The target is a DNA-entry nuclease from Bacillales, possibly a single domain of it: MEVQYDMQGRMKYHPDYHPNHKKPYTTKELAYICKYYGFGKVKGIALSLGRTETTIRQLVNALRKNGTFEKYKAMRDE

The starting design was a 72-residue minibinder: MKEEILSLLDKYSQKETAAALRRMLRERRGRLSEKQRIALRFMIDALEFAAERGQSKKPLRLAFEEVLKEVQ

Predicted complex (target, then binder):
């Protein structure tokens, strides 16, 4: 299966790159995502977790809407 | 720093590579910029997640190339 990209240059689902696609998120993943999301590393976050960039962005939007984004961002604060 | 890190990823397991990057972060502390320390921490976290899940190195290599573009 060839790698495909959408109009915004985001990689579409591909089983070799996104083995965790649609699997439940763990708390550690949520903290990781929220910690690094603001640094322009979404492509890197998505690839490192085996998930699509689109689903990472959708998750963050949901966390901001329900008010939990800052909670998860603070969990890995050391 | 980029070639060094990618070489480690190519040669060693995810867990071993994470340990090597933790050593690099510790030993080079005063010689690393803030961006370099953040990038190292990002990559260490990613490797530890991948090792826990048995995830392949292929997506990680692309992730690290992206991150390391920003810290040259």
């Amino acid at each position: 299966m060839e790698v495909q990209y959408d109009m915004q240059g985001r990689m579409k689902y591909h089983p070799d790159y996104h083995p965790n696609h649609k699997k439940p998120y763990t708390t550690k993943e949520l903290a990781y995502i929220c910690k690094y999301y603001g640094f322009g590393k979404v492509k890197g976050i998505a690839l490192s977790l085996g998930r699509t960039e689109t689903t990472i962005r959708q998750l963050v939007n949901a966390l901001r809407k329900n008010g939990t984004f800052e909670k998860y961002k603070a969990m890995r604060d050391e | 720093m980029k070639e060094e890190i990618l070489s480690l990823l190519d040669k060693y397991s995810q867990k071993e590579t994470a340990a090597a990057l933790r050593r690099m972060l510790r030993e080079r502390r005063g010689r690393l910029s803030e961006k370099q320390r953040i990038a190292l921490r990002f990559m260490i976290d990613a490797l530890e997640f991948a090792a826990e899940r048995g995830q392949s190195k292929k997506p990680l290599r692309l992730a690290f190339e992206e991150v390391l573009k920003e810290v040259q």

The site combined helical target residues, including the aromatic Y32 and Y36 and a stretch from K43 to L49, with loops carrying Y17, P19 and F39. Basic side chains such as K28, K41 and R76 lay around it. The binder approached with helix 3, helix 4 and the loop between them. All structures and outcomes described here come from computation, and none was measured in an experiment. Mutations always refer to the binder, and each mutant was compared with the parent sequence, meaning the best design up to that point.

S56P scored level with the parent sequence. Neither serine nor proline at this loop position made a lasting contact with the target, although binder I38 picked up target F39 elsewhere. The mutation was not kept.

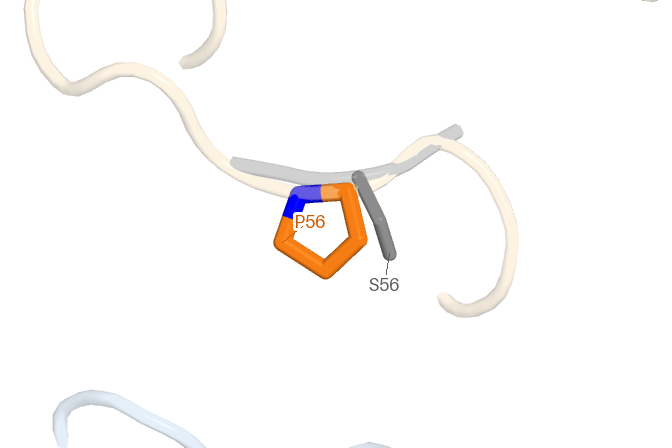
Binder S56P, with no target residue near enough to draw; in the close-ups, the old side chain is gray, the new one orange and target residues blue. Here and below, any dashes link polar atoms that lie close in one sampled model; the discussion ignores those that don't recur across predictions.

F49L outperformed the parent sequence in silico and was carried forward. On helix 3, phenylalanine had rested against target K28, E29 and L49. Leucine kept K28 and E29 but traded target L49 for Y32, which binder A46 now also touched. A smaller hydrophobic side chain may have let the helix settle closer to that tyrosine.

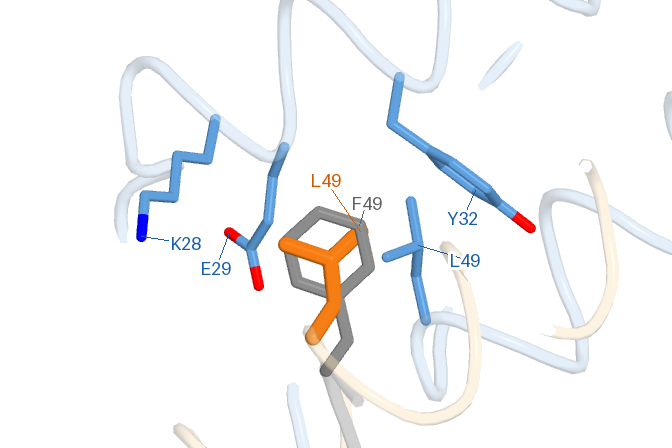
Binder F49L with target K28, E29, Y32 and L49.

I38M+S56P+L62E scored above the parent sequence and replaced it. Methionine on helix 3 kept isoleucine's contact with target F39 and added Y36, as suits a flexible, nonpolar chain among aromatic rings. Proline 56 now met target P19. On helix 4, glutamate gave up leucine's contact with target L47 but stayed against Y17 and hydrogen-bonded to it. Binder A39 also reached target F39. Since the mutations arrived together, none can take the credit alone.

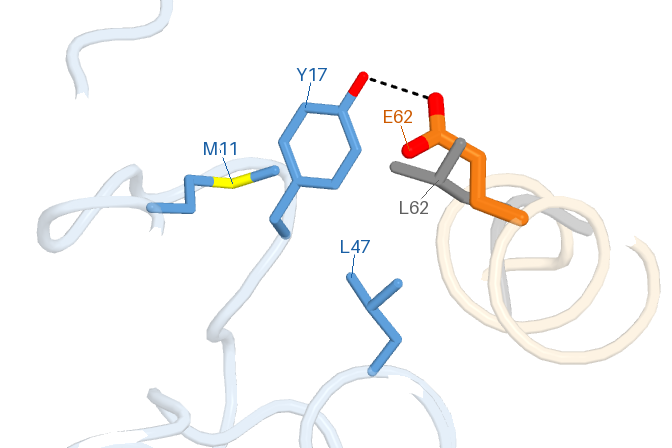
Binder L62E with target M11, Y17 and L47.

L21V weakened predicted binding. Position 21 lies on helix 2, and neither residue engaged the target, yet binder F42 lost its contact with target G44 and a backbone hydrogen bond to Y32. Valine is shorter and less favorable in helices than leucine, so it may have disturbed the fold supporting the interface.

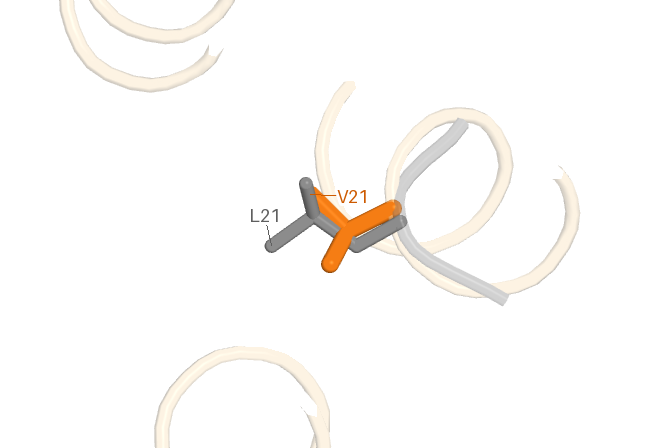
Binder L21V, with no target residue near enough to draw.

M38E underperformed in silico. Glutamate formed a salt bridge with target K41 but abandoned methionine's contacts with Y36 and F39, and binder A39 lost F39 too. An exposed charge pair was apparently a poor exchange for nonpolar contact with these rings.

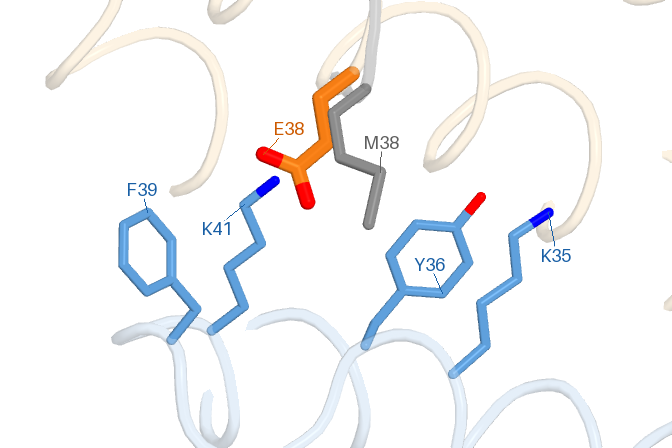
Binder M38E with target K35, Y36, F39 and K41.

R53E scored below the parent sequence. Arginine on helix 3 had lain against target N20, hydrogen-bonded to the backbone of P24 and formed a salt bridge with E29, despite the nearby positive charges of K23 and R51. Glutamate lost those interactions and put a negative charge beside E29. Arginine's favorable contacts seem to have outweighed the repulsion it faced.

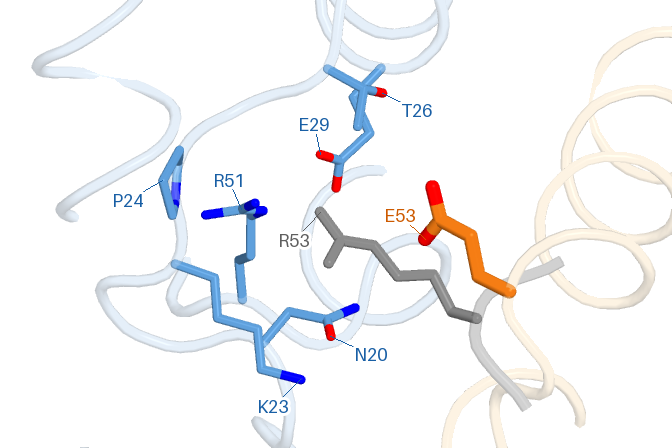
Binder R53E with target N20, K23, P24, T26, E29 and R51.

E62I made no appreciable difference in silico, and glutamate stayed. Isoleucine could not hydrogen-bond to target Y17, but it remained against the ring and added L47, while binder A63 lost L47. Polar and hydrophobic contacts appeared roughly interchangeable here.

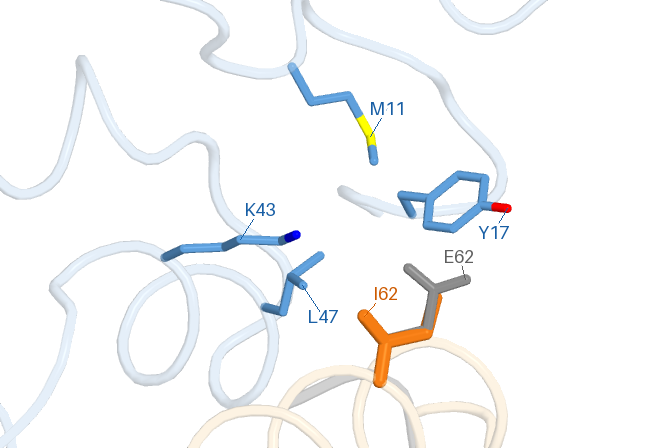
Binder E62I with target M11, Y17, K43 and L47.

K58P gave stronger predicted binding and joined the parent sequence. Lysine in the loop had leaned on target Y17, whereas proline sat against S48 and L49. Binder E52 gained target K28, though hydrogen bonds from binder R53 and Q55 disappeared. Proline restricts the backbone, and next to binder P59 it may have held the loop in a shape that fitted this surface.

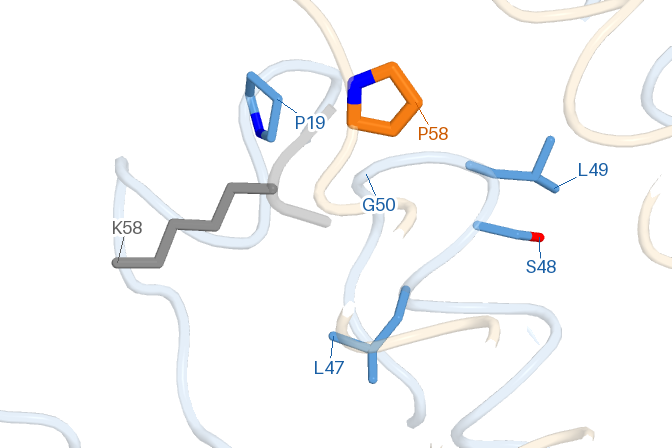
Binder K58P with target P19, L47, S48, L49 and G50, the old binder superimposed on the new pose.

A50G underperformed the parent sequence in silico. Neither residue had a steady target contact, and the changes nearby were mixed, including binder R41 approaching the like charge of target K35. Glycine tends to destabilize helices, so a looser helix 3 is a plausible cause.

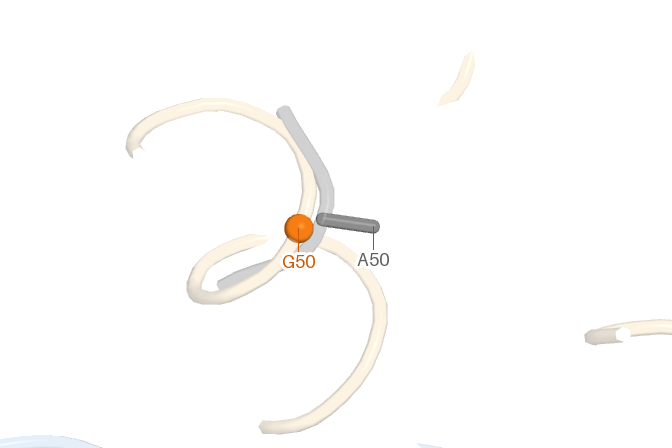
Binder A50G, with no target residue near enough to draw.

With Q14K, predicted binding was weaker. This helix 2 position made no steady target contact before or after. Farther away, binder E52, P56 and P58 lost their contacts with target K28, P19 and S48 respectively, while binder R53 and Q55 regained hydrogen bonds. The contacts do not explain how the lysine caused this.

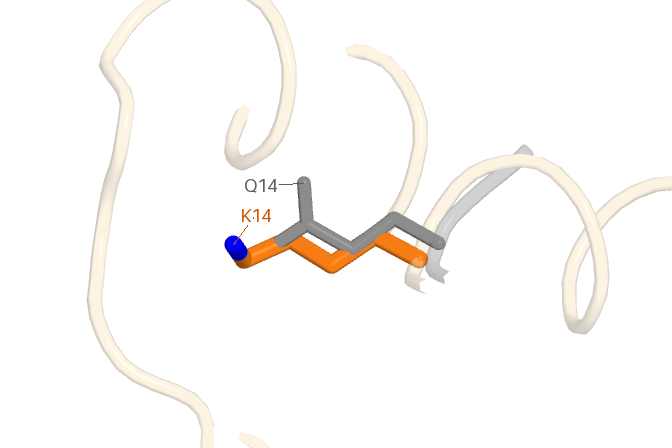
Binder Q14K, with no target residue near enough to draw.

L21V, tried again with P58 now present, scored far below the parent sequence. Position 21 still made no target contact, and the only change noted was binder E70 touching target K41, which cannot account for the drop. Losses in both backgrounds suggest that leucine mattered to the binder's own structure.

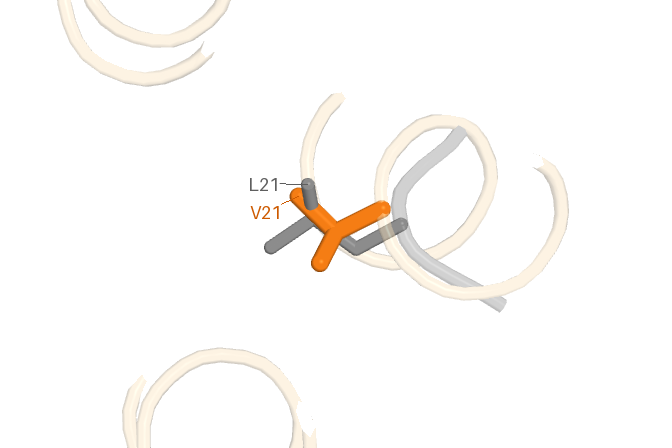
Binder L21V in the P58 background, with no target residue near enough to draw.

F42N+D45Q+A63P greatly underperformed in silico, and the mutant could not be placed reliably on the target. In the parent sequence, binder F42 had nestled among target Y32, Y36, F39, G44 and I45. Binder D45 had touched both tyrosines, hydrogen-bonded to Y36 and formed salt bridges with K35 and R76, while binder A63 had rested on target L47 and S48. Losing the ring, losing the charge or putting proline into helix 4 could each have contributed.

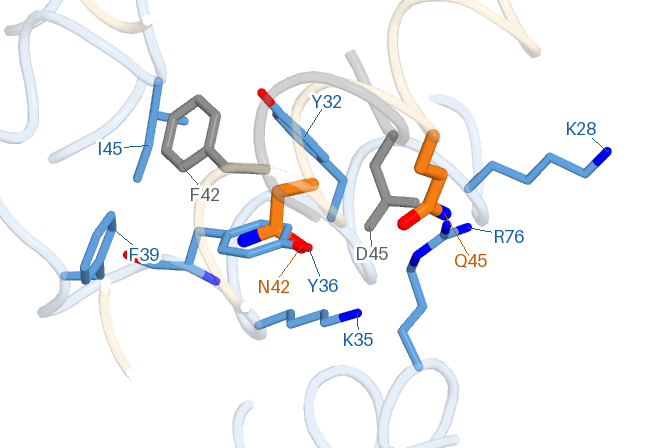
Binder F42N and D45Q with target K28, Y32, K35, Y36, F39, I45 and R76, the mutant superimposed on the earlier design's pose.

Predicted binding was also far weaker for L49K+E62M+E66Y, which yielded no trustworthy arrangement of the complex. Binder L49 had contacted target K28 and Y32, binder E62 had met Y17, and binder E66 had lain against K43 and G44. Lysine beside target K28 could be repulsive, and tyrosine might crowd the surface at G44, but the effects cannot be separated.

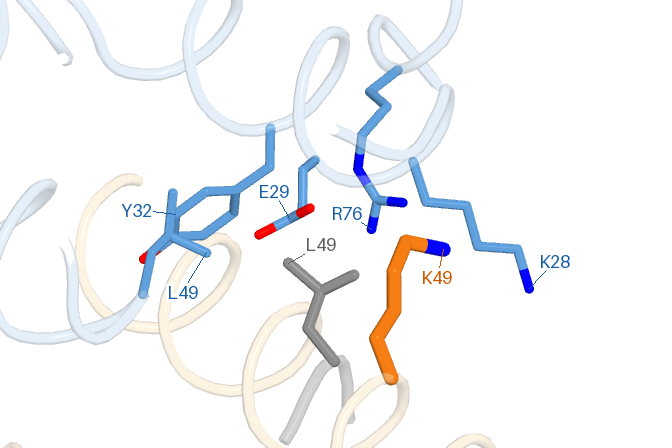
Binder L49K with target K28, E29, Y32, L49 and R76, the mutant superimposed on the earlier design's pose.

D45Y scored far below the parent sequence, and the binder shifted on the target. Tyrosine lost aspartate's salt bridges and its hold on target Y36, lying instead against target K28, E29, Y32 and L49. Backbone hydrogen bonds from binder R41 and F42 to Y36 also vanished. The ring was probably too large for the space aspartate had occupied.

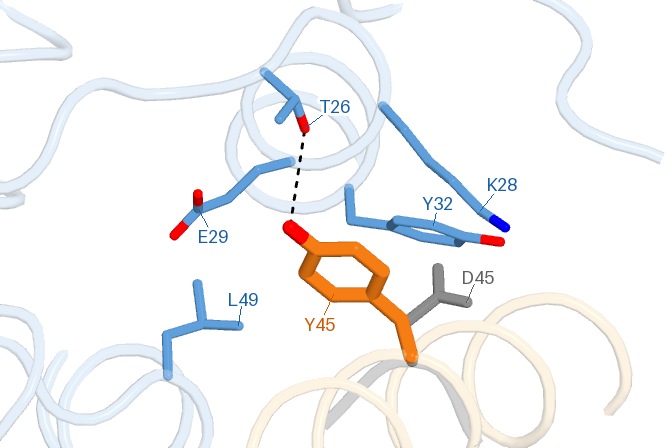
Binder D45Y with target T26, K28, E29, Y32 and L49, the old binder superimposed on the new pose.

D45N performed about as well as the parent sequence in silico and was not adopted. Asparagine retained only target Y32, without the salt bridges to K35 and R76, and the same backbone hydrogen bonds to Y36 were lost. Those interactions therefore seemed dispensable. Set beside D45Y, this suggests that size mattered more than charge at position 45.

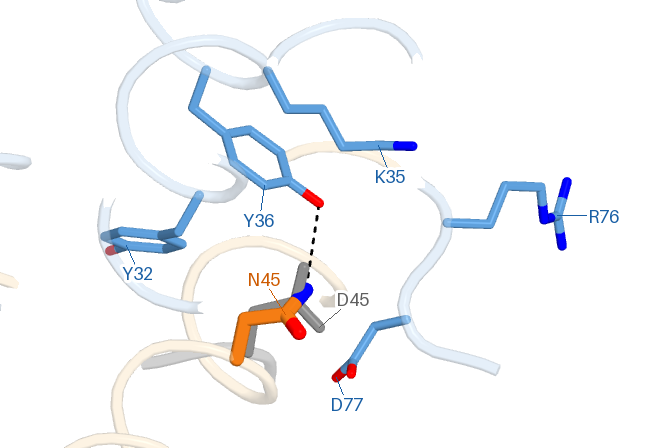
Binder D45N with target Y32, K35, Y36, R76 and D77.

F42A+D45Y+E66T made predicted binding much weaker. Alanine kept only target Y36 from phenylalanine's broad set of neighbors. Tyrosine 45 lay against target K28, Y32, K35 and D77, hydrogen-bonding to D77 and the K28 backbone, and threonine 66 touched K41 in place of K43 and G44. D45Y had already been very costly alone, so this mutant says little about the other mutations, except that they did not rescue it.

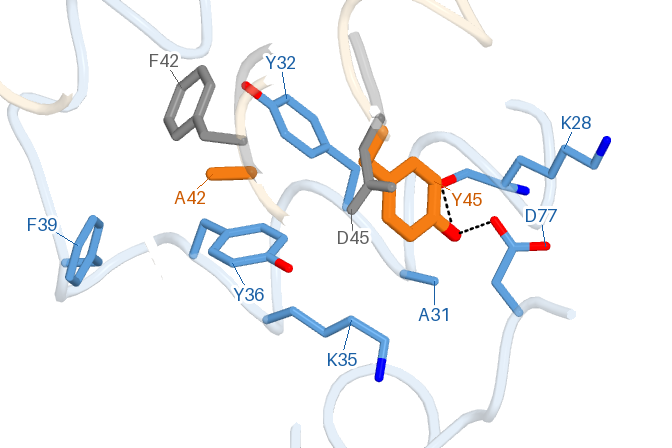
Binder D45Y and F42A with target K28, A31, Y32, K35, Y36, F39 and D77.

F42Y scored below the parent sequence. Tyrosine stayed against target Y36 and I45 and added a hydrogen bond to the I45 backbone, but its side chain no longer fitted against Y32, F39 or G44. Binder R53, P56 and P58 lost contacts as well. Accommodating the hydroxyl may have displaced the ring from a largely nonpolar pocket.

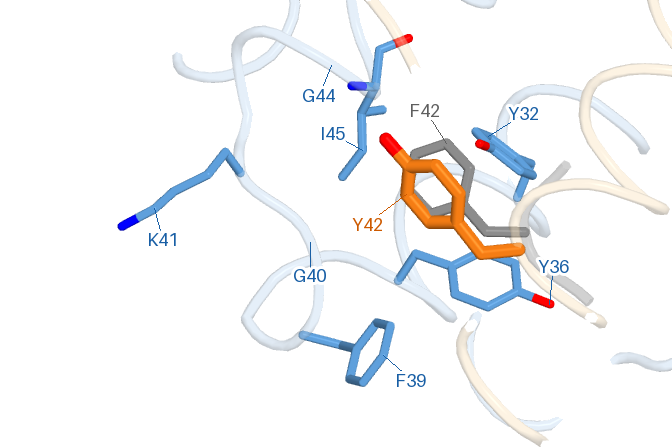
Binder F42Y with target Y32, Y36, F39, G40, K41, G44 and I45.

R53T underperformed in silico. Threonine made no lasting target contact, giving up arginine's contact with N20 and salt bridge with E29. Because a neutral residue also fared poorly, repulsion alone is unlikely to explain R53E; the position seemed to benefit from a long, positive side chain.

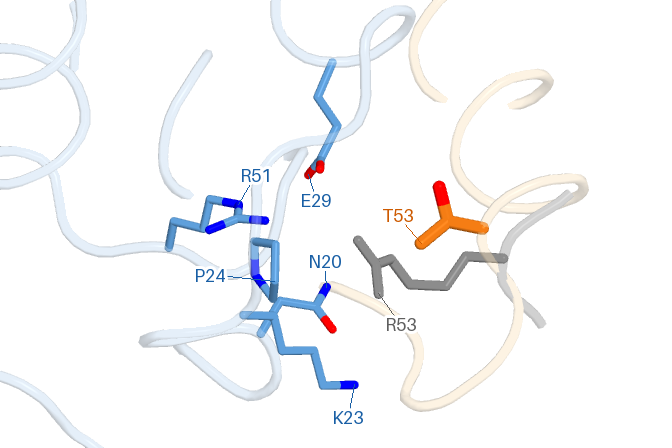
Binder R53T with target N20, K23, P24, E29 and R51.

The best design overall carried I38M+F49L+S56P+K58P+L62E. It scored far above the starting design, and its interface was predicted with confidence: MKEEILSLLDKYSQKETAAALRRMLRERRGRLSEKQRMALRFMIDALELAAERGQPKPPLREAFEEVLKEVQ

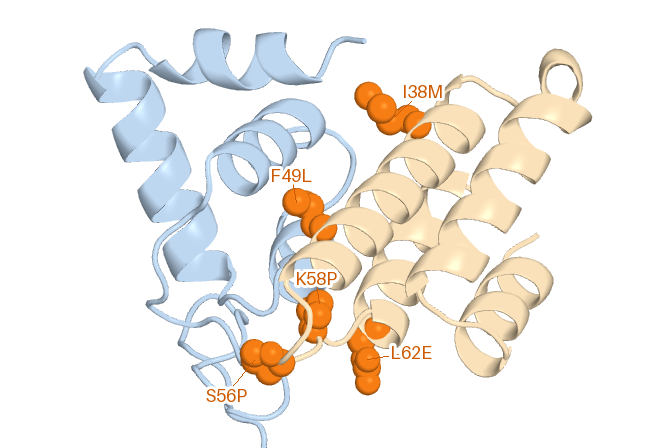
The final complex, with the target pale blue, the binder pale orange and side chains that differ from the start shown as orange spheres.

For this target, the predictions favored a mostly nonpolar face on helix 3 laid across target Y32, Y36 and F39. Binder position 42 sat at its center, where phenylalanine did better than tyrosine. Methionine at 38 was preferred to glutamate, and leucine at 49 to phenylalanine. Position 45 suited a compact polar residue, either aspartate or asparagine, while position 53 favored arginine reaching target E29 and N20.

Beyond that helix, the predictions favored proline at binder position 58 against target S48 and L49. Proline at 56 met target P19, but it was neutral alone and belonged to an improved design only alongside other mutations. On helix 4, position 62 accepted glutamate or isoleucine beside target Y17. Binder A63 and E66 lay along target L47, S48, K43 and G44, though neither was tested alone.

The changes to avoid, on these predictions, are a bulky ring at 45, a hydroxyl on the ring at 42, an acid at 38, and a short or acidic residue at 53. Positions away from the target also need care, since valine at 21, glycine at 50 and lysine at 14 all weakened predicted binding without making any steady contact with it.